User: The target is a bacterial glutathione peroxidase: MKWTLAVACLCAVCGVAGAAEEKAKPANALAFTMKDIDGKDVDLNTYKGKVIMMVNVASKCGNTKQYTPLEAIYKKYKEEGLVILAFPANNFGGQEPGSDKDIKEFCSGGKYNVTFPLFSKISVKGEDKHPLYQYLTTVETQPVKKGEVSWNFEKFLIGRDGTVKARFSPRTQPDAKDVVEAIESELKAGK
The starting nanobody, numbered sequentially along its chain, is: QVQLQESGGGLEQPGGSLRLSCATSGVTVSKYVTGWYRQAPGKQRELVATFFVGGMTNYADFVEGRFTISRDNAKNTVYLQMNGLRPEDTAVYYCHAIRSSYSGRRGENYWGQGTQVTVSS

The predicted pose of the binder on its target:
Amino acid sequence: MKWTLAVACLCAVCGVAGAAEEKAKPANALAFTMKDIDGKDVDLNTYKGKVIMMVNVASKCGNTKQYTPLEAIYKKYKEEGLVILAFPANNFGGQEPGSDKDIKEFCSGGKYNVTFPLFSKISVKGEDKHPLYQYLTTVETQPVKKGEVSWNFEKFLIGRDGTVKARFSPRTQPDAKDVVEAIESELKAGK
Amino acid sequence: QVQLQESGGGLEQPGGSLRLSCATSGVTVSKYVTGWYRQAPGKQRELVATFFVGGMTNYADFVEGRFTISRDNAKNTVYLQMNGLRPEDTAVYYCHAIRSSYSGRRGENYWGQGTQVTVSS
């Protein structure tokens, strides 16, 4: 009985399937591994089930004072499932020139006492933008429509399933009525 | 060194199909965000499709479901299946591979030389 010939046919089929073209996955803002401010890899899919605000940030901008209302809304809503993910970027006016260590000290150890997750500095605009922002900026959103990030402190609101739900301009305060209403709506919808 | 070599372009009729290939060497393609861009005469280069490291894909609105990007990690190759071709798809198509910088690490940004796609009117 040549048992190995029958097993070889099944193994060949499995082996060919395993070597085939990689299949596409559904669009998802959490389908990325990012480096945090300490250089540690963070799989963003670990935030699935939370309402997420992703914001590009800078230490030397007129909008840098938005760290204060960002921290306030984070503390207010974190127990309901809000997380804020901050991505330092030097794309606008050179206003984030420092190292990740400098940025962490500025945000966490000084004036602002930021407690939400900080990430390693990335590019958020142009052909060298990080893949996360390459994705985010192609999604149709309101009130800010798809397109390049326009300045420091642009905000993307991500639903519990990783779907991009809304986008707010740099000048819009994180605690503005329309931002808070969008956050509360997503917190209630997802359970 | 790193090389991205496109092939599969050519002349096609409206409604026809082409399959573009981008053979990569000097990189492990699965570690890069890869994609296709195009540049038509008199226009700026524009994104067509992206294949992200984690396997997610994204397409420009003008694709309208007609094109499919895929990646074969064992062959280190990225593809663009182009169906339902239209005269406005006429362009040079470029393969692109990027790994963005982080603080303290350089980014990588590689382009192929392009392959011509021509759709008769």
């Amino acid at each position: 009985m040549k048992w190995t010939l029958a097993v070889a046919c099944l193994c060949a089929v499995c082996g060919v399937a395993g070597a085939a073209e990689e299949k596409a996955k559904p669009a998802n803002a959490l389908a990325f591994t990012m480096k945090d401010i300490d250089g540690k890899d963070v799989d963003l899919n670990t935030y699935k089930g939370k309402v997420i605000m992703m914001v590009n940030v800078a230490s030397k901008c007129g909008n840098t004072k938005q760290y204060t209302p960002l921290e306030a809304i984070y503390k207010k809503y974190k127990e309901e499932g809000l997380v804020i993910l901050a991505f330092p970027a030097n794309n606008f006016g050179g206003q984030e020139p420092g190292s990740d260590k400098d940025i962490k000290e500025f945000c966490s150890g000084g004036k602002y006492n930021v407690t939400f997750p900080l990430f390693s500095k990335i590019s958020v605009k142009g052909e060298d933008k990080h893949p996360l922002y390459q994705y985010l900026t192609t999604v149709e959103t309101q009130p800010v429509k798809k397109g390049e990030v326009s300045w420091n402190f642009e905000k993307f609101l991500i639903g519990r399933d990783g779907t991009v739900k809304a986008r707010f301009s740099p000048r819009t305060q994180p605690d503005a009525k329309d931002v808070v209403e969008a956050i509360e709506s997503e917190l209630k919808a997802g359970k | 060194q790193v090389q991205l070599q496109e092939s599969g372009g050519g002349l096609e009729q409206p409604g026809g199909s082409l399959r573009l290939s981008c053979a990569t060497s000097g990189v492990t393609v699965s570690k890069y965000v890869t994609g296709w861009y195009r540049q038509a005469p008199g226009k700026q280069r524009e994104l067509v499709a992206t294949f992200f490291v984690g396997g997610m894909t994204n397409y420009a609105d003008f694709v309208e479901g007609r094109f499919t990007i895929s990646r074969d990690n064992a062959k280190n190759t990225v593809y663009l299946q182009m169906n339902g071709l239209r005269p406005e798809d006429t362009a040079v198509y470029y393969c692109h591979a990027i790994r963005s910088s982080y603080s303290g690490r350089r980014g990588e940004n590689y382009w192929g030389q392009g392959t011509q796609v021509t759709v008769s009117s």
Where do they meet?

Reply: The nanobody's CDR2 lies against the target's E22 to F32 stretch and the helix carrying P131, Y135 and T138. CDR3 reaches the target's K35, D100, S120 to I122, and H130. All structures and binding effects here are computed, not measured.

User: The binder's G55, in CDR2, shares a backbone hydrogen bond with the target's K25. Does G55I gain or lose predicted affinity?

Reply: It loses affinity, and the model cannot place the mutant reliably. A bulky, branched side chain may hinder that backbone pairing.

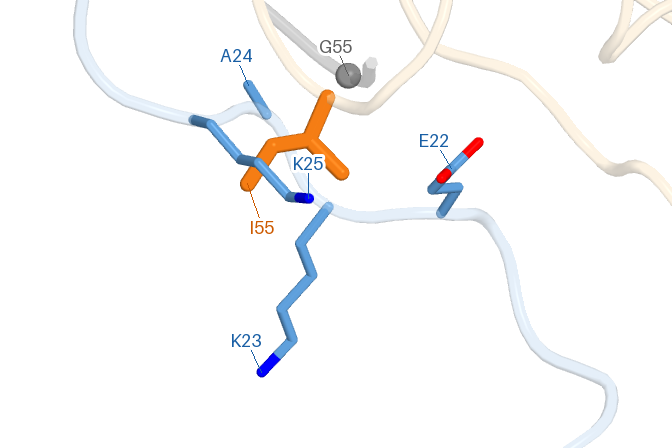
G55I overlaid on the earlier pose near E22 to K25, with the old side chain gray, the new one orange and target residues blue. Throughout, dashed lines are the polar contacts of just the one model drawn; the text goes by what most predictions agree on, which may be fewer bonds.

User: F52, also in CDR2, packs against the target's F32, P131 and Y135. How is binding affected by F52L?

Reply: Negatively, in the prediction, with no dependable pose. Leucine is still hydrophobic, but probably covers this ring-rich patch less well than phenylalanine.

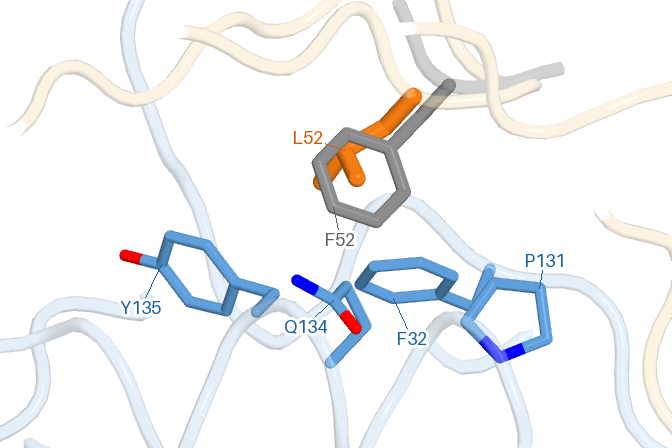
F52L beside the target's F32, P131 and Y135.

User: Consider S101G in CDR3, where serine only grazes the target's K121 and I122. Does it raise, lower or preserve binding?

Reply: It raises predicted binding, so this becomes the best design so far. Glycine grazes the same residues, leaving the gain unexplained by contacts. The loop may bend more easily.

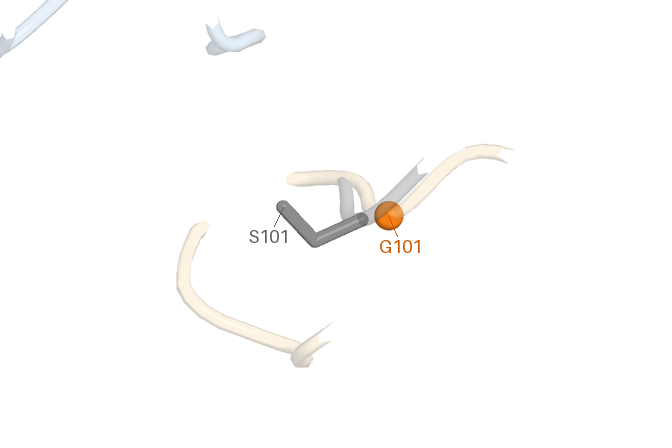
S101G, with no target residue close enough to draw.

User: In CDR3, Y102 packs against the target's K35, S120, I122 and H130, hydrogen bonding to the last. S103 bonds to the target's D100 and pairs backbones with K121. Does Y102N with S103L gain or lose affinity against the best design so far?

Reply: Predicted affinity falls sharply, and the pose becomes uncertain. Losing either the broad ring or the serine hydroxyl could be responsible.

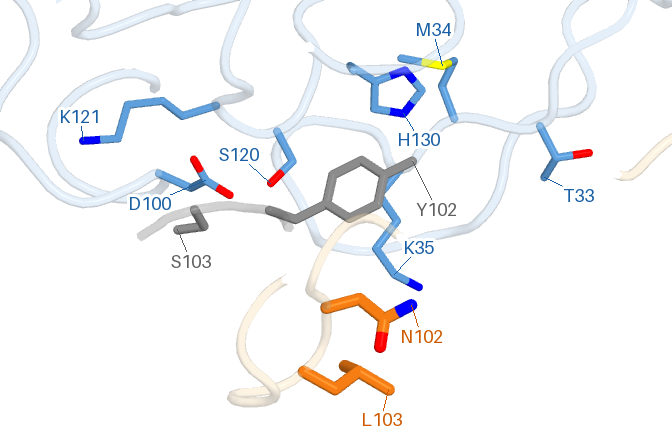
Y102N and S103L overlaid on the earlier pose near the target's K35, D100, K121 and H130.

User: N58, in CDR2, rests on the target's Y135 and hydrogen bonds to T138. What happens if N58L accompanies F52L, which replaces the ring against F32, P131 and Y135?

Reply: Predicted binding weakens, without a trustworthy pose. Leucine cannot make asparagine's side-chain bond, but F52L already does worse alone, so N58L's share is unclear.

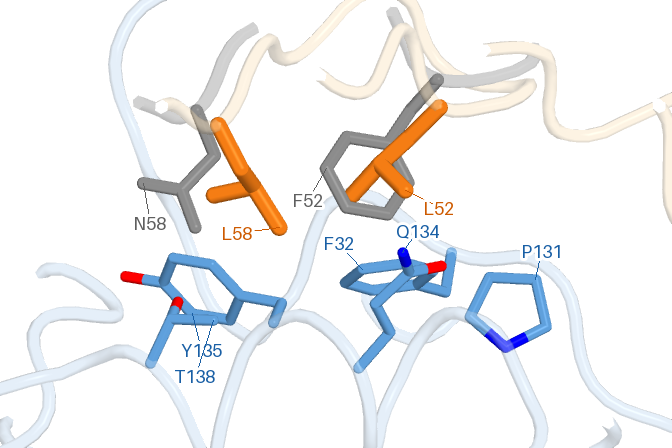
F52L and N58L near the target's F32, P131, Y135 and T138.

User: Consider T57I, where the CDR2 threonine touches the target's A24. Is binding raised, lowered or preserved?

Reply: Roughly preserved, by prediction, and the mutation is not kept. Isoleucine also touches A24, suggesting the hydroxyl is dispensable. Framework bonds from R19, S70 and R71 to the target's E21 and E22 disappear, apparently at little net cost.

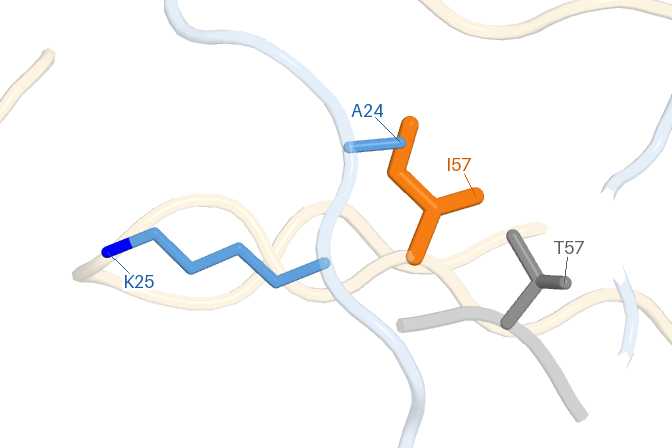
T57I beside the target's A24 and K25.

User: Does Y102V, replacing the ring among the target's K35, S120, I122 and H130, gain or lose affinity?

Reply: It loses a great deal of predicted affinity, and no clear pose emerges. Valine is probably too short to span those residues, and it cannot bond to H130.

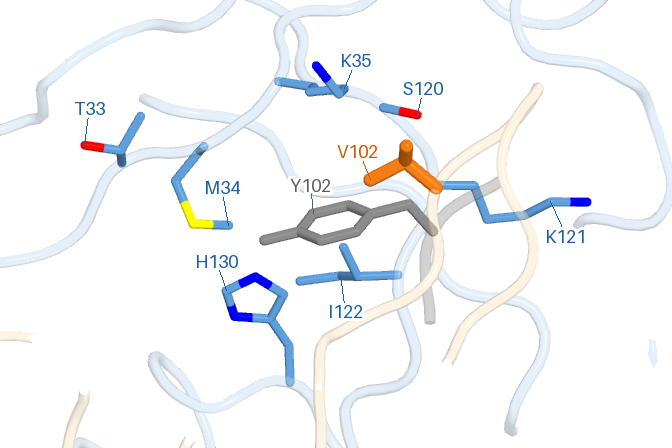
Y102V amid the target's K35, S120, I122 and H130.

User: N109, in CDR3, just brushes the target's E127. How is binding affected by N109D?

Reply: Very negatively, the model predicts, and the placement is unreliable. The new negative charge may be repelled by the target's E127 and D128.

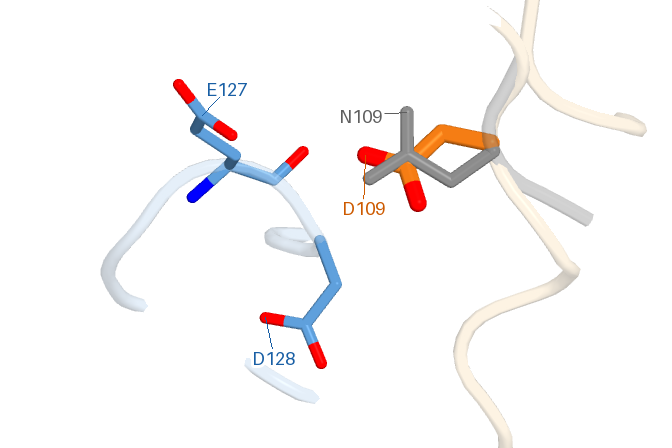
N109D overlaid on the earlier pose near the target's E127 and D128.

User: Consider Y102E, at the tyrosine touching the target's K35, S120, I122 and H130. Does binding rise, fall or hold?

Reply: Predicted binding falls steeply, with no settled pose. Glutamate could in principle pair with K35, but charge seems a poor substitute for the ring's packing.

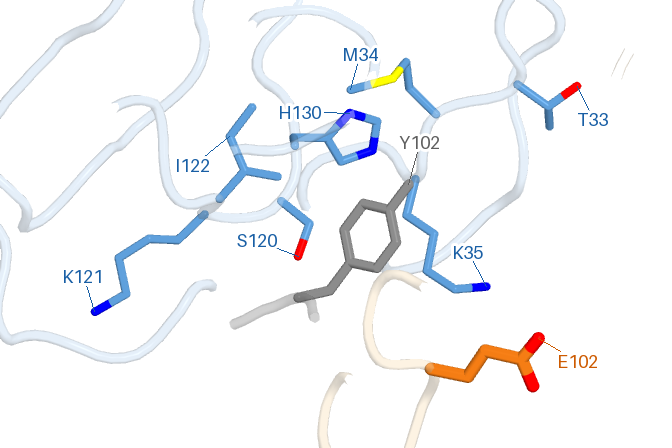
Y102E overlaid on the earlier pose near the target's K35, I122 and H130.

User: Does G55N, at the glycine paired with the target's K25 backbone, gain or lose affinity?

Reply: It gains predicted affinity and joins S101G in the best design so far. N55 keeps the pairing and touches the target's E22, though the binder's G54 loses its bond to K25 and M56 leaves N28. Asparagine tolerates glycine-like backbone turns far better than isoleucine, which may explain their different outcomes.

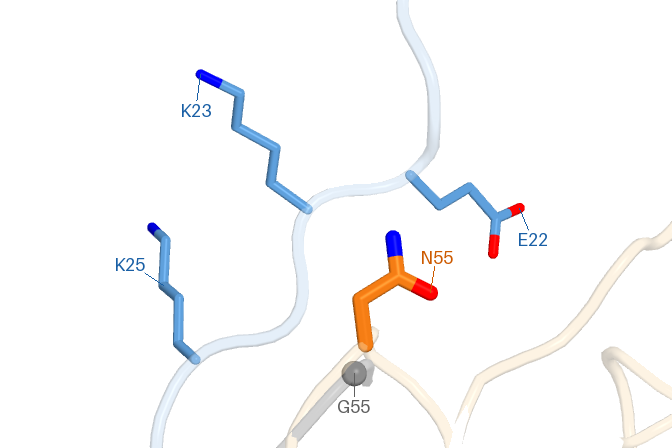
G55N beside the target's E22, K23 and K25.

User: M56, in CDR2, packs against the target's A27 and A31. S103 bonds to D100, S120 and K121. What does M56V with S103H do to binding?

Reply: The prediction is much weaker binding, with the pose in doubt. Valine may lack methionine's reach, or histidine may crowd CDR3; the two effects cannot be separated.

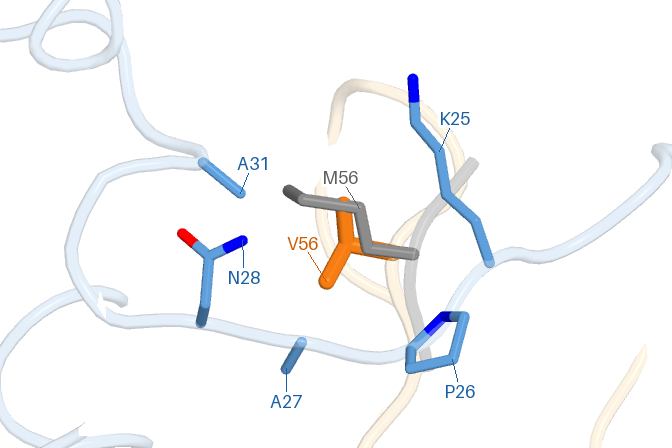
M56V near the target's K25, A27 and A31.

User: Consider S100P with S103G in CDR3. S100 touches and hydrogen bonds to the target's H130, while S103 bonds to D100, S120 and K121. Is binding raised, lowered or preserved?

Reply: Predicted binding rises greatly, and both mutations enter the best design so far. P100 packs against H130 and P131, while G103 keeps the backbone bonds to S120 and K121. The serine bonds to H130 and D100 are gone, so better packing or loop shape probably outweighs them. Neither mutation can be credited alone.

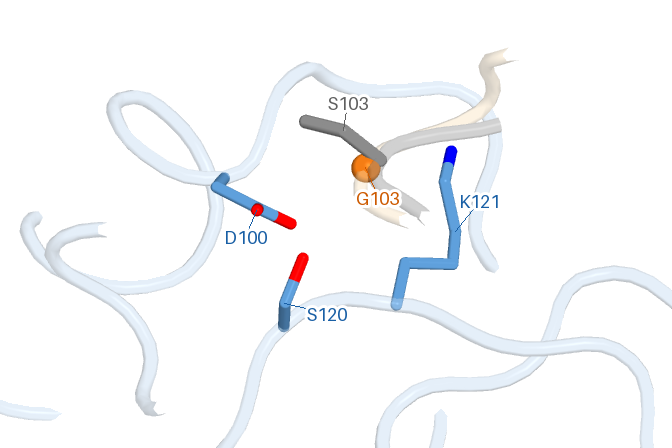
S103G near the target's D100, S120 and K121.

User: Y102 still sits among the target's K35, S120, I122 and H130, next to G103's bonds with S120 and K121. Does Y102Q with G103T gain or lose affinity?

Reply: It suffers a large predicted loss. Q102 only skims K35, and T103 makes no lasting contact. This part of the loop seems to let go, through either mutation or both.

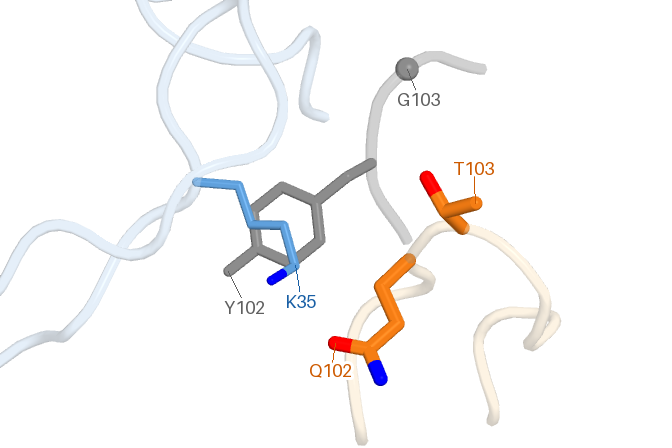
Y102Q and G103T near the target's K35, with the earlier binder overlaid on the new pose.

User: How is binding affected by N58Y, where asparagine touches the target's Y135 and bonds to T138?

Reply: Predicted binding is far weaker. Yet tyrosine packs against both residues and hydrogen bonds to T138, including its backbone. The contacts do not explain the loss, and gaining contacts is evidently no guarantee of improvement.

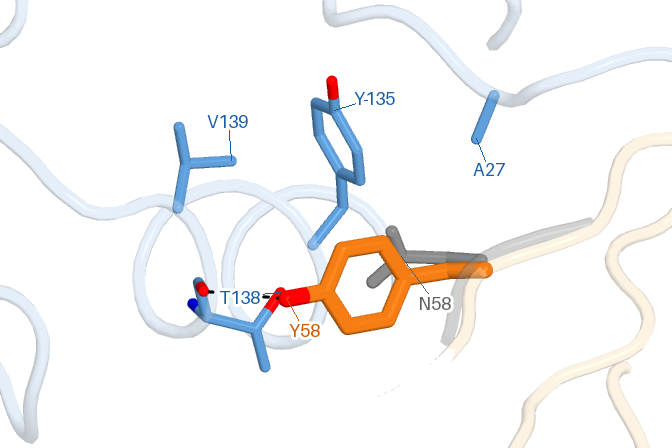
N58Y near the target's A27, Y135 and T138.

User: Consider reverting with N55G and G103S. N55 pairs backbones with the target's K25, and G103 bonds to S120 and K121. Does binding rise, fall or hold?

Reply: It falls a long way in the prediction. The backbone bonds survive, and S103 adds side-chain bonds to D100 and S120. CDR2 contacts shift, with F51 leaving the target's A24, F52 leaving A27, and M56 trading K25 for P26 and N28. At least one of N55 and G103 appears to matter, perhaps by shaping its loop.

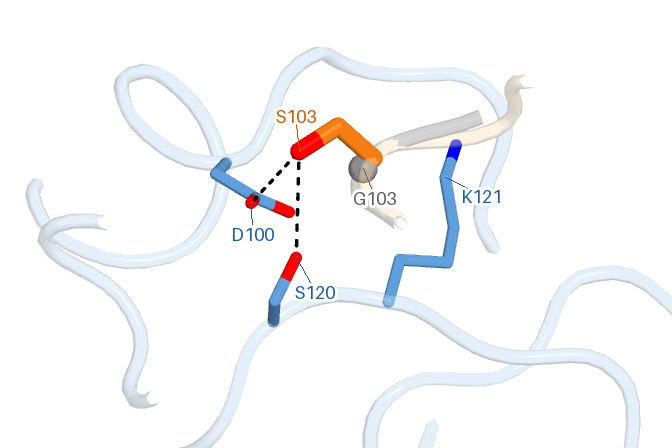
G103S beside the target's D100, S120 and K121.

User: V33, in CDR1, packs against the target's P131. Does V33I gain or lose affinity?

Reply: It loses predicted affinity heavily. Isoleucine still touches P131, so contacts offer no explanation, though the space may be too tight for an extra carbon.

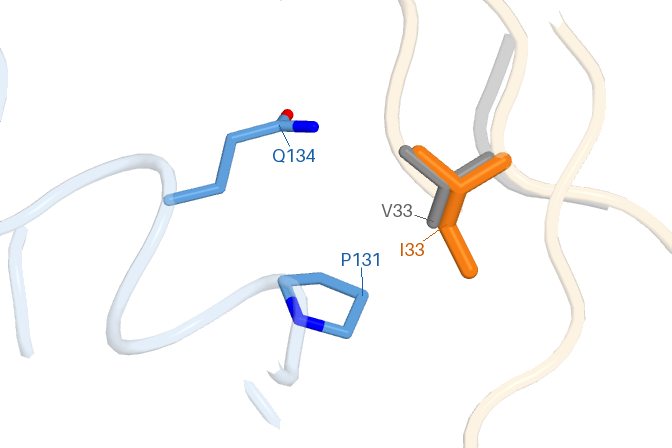
V33I beside the target's P131 and Q134.

User: Which design is best overall?

Reply: The one carrying G55N, S100P, S101G and S103G, which has a confidently modelled interface and is predicted to bind far better than the start: QVQLQESGGGLEQPGGSLRLSCATSGVTVSKYVTGWYRQAPGKQRELVATFFVGNMTNYADFVEGRFTISRDNAKNTVYLQMNGLRPEDTAVYYCHAIRPGYGGRRGENYWGQGTQVTVSS

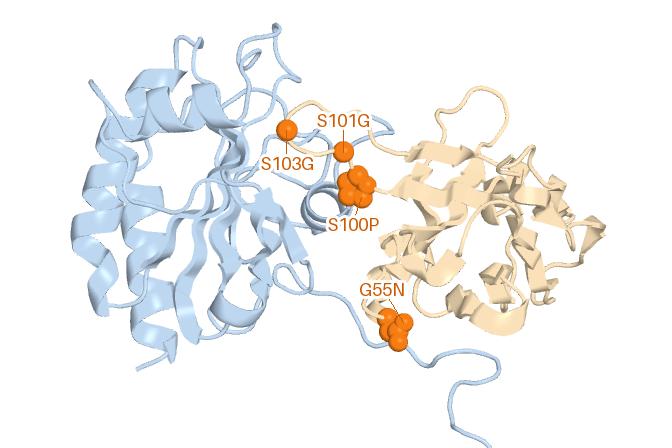
The final complex, with the target pale blue, the binder pale orange and the mutated side chains as orange spheres.

User: What does this target want from a binder?

Reply: The predictions favor two aromatic anchors: F52 against the target's F32 and P131, and Y102 among K35, S120, I122 and H130. Around the tyrosine they favor glycine at 101, and P100 together with G103, whose backbone bonds to S120 and K121.

In CDR2 they favor asparagine at 55, pairing with the target's K25 backbone, and at 58, bonding to T138, while 57 accepts threonine or isoleucine. Valine suits position 33 against P131. The binder's Y37 and T50 also bond to the target's Q134, and D61 forms a salt bridge with K146, but these positions are untested.

The predictions argue against replacing either anchor with a smaller, nonaromatic residue, against isoleucine at 33 or 55 and tyrosine at 58, and against a negative charge at 109 near the target's E127 and D128.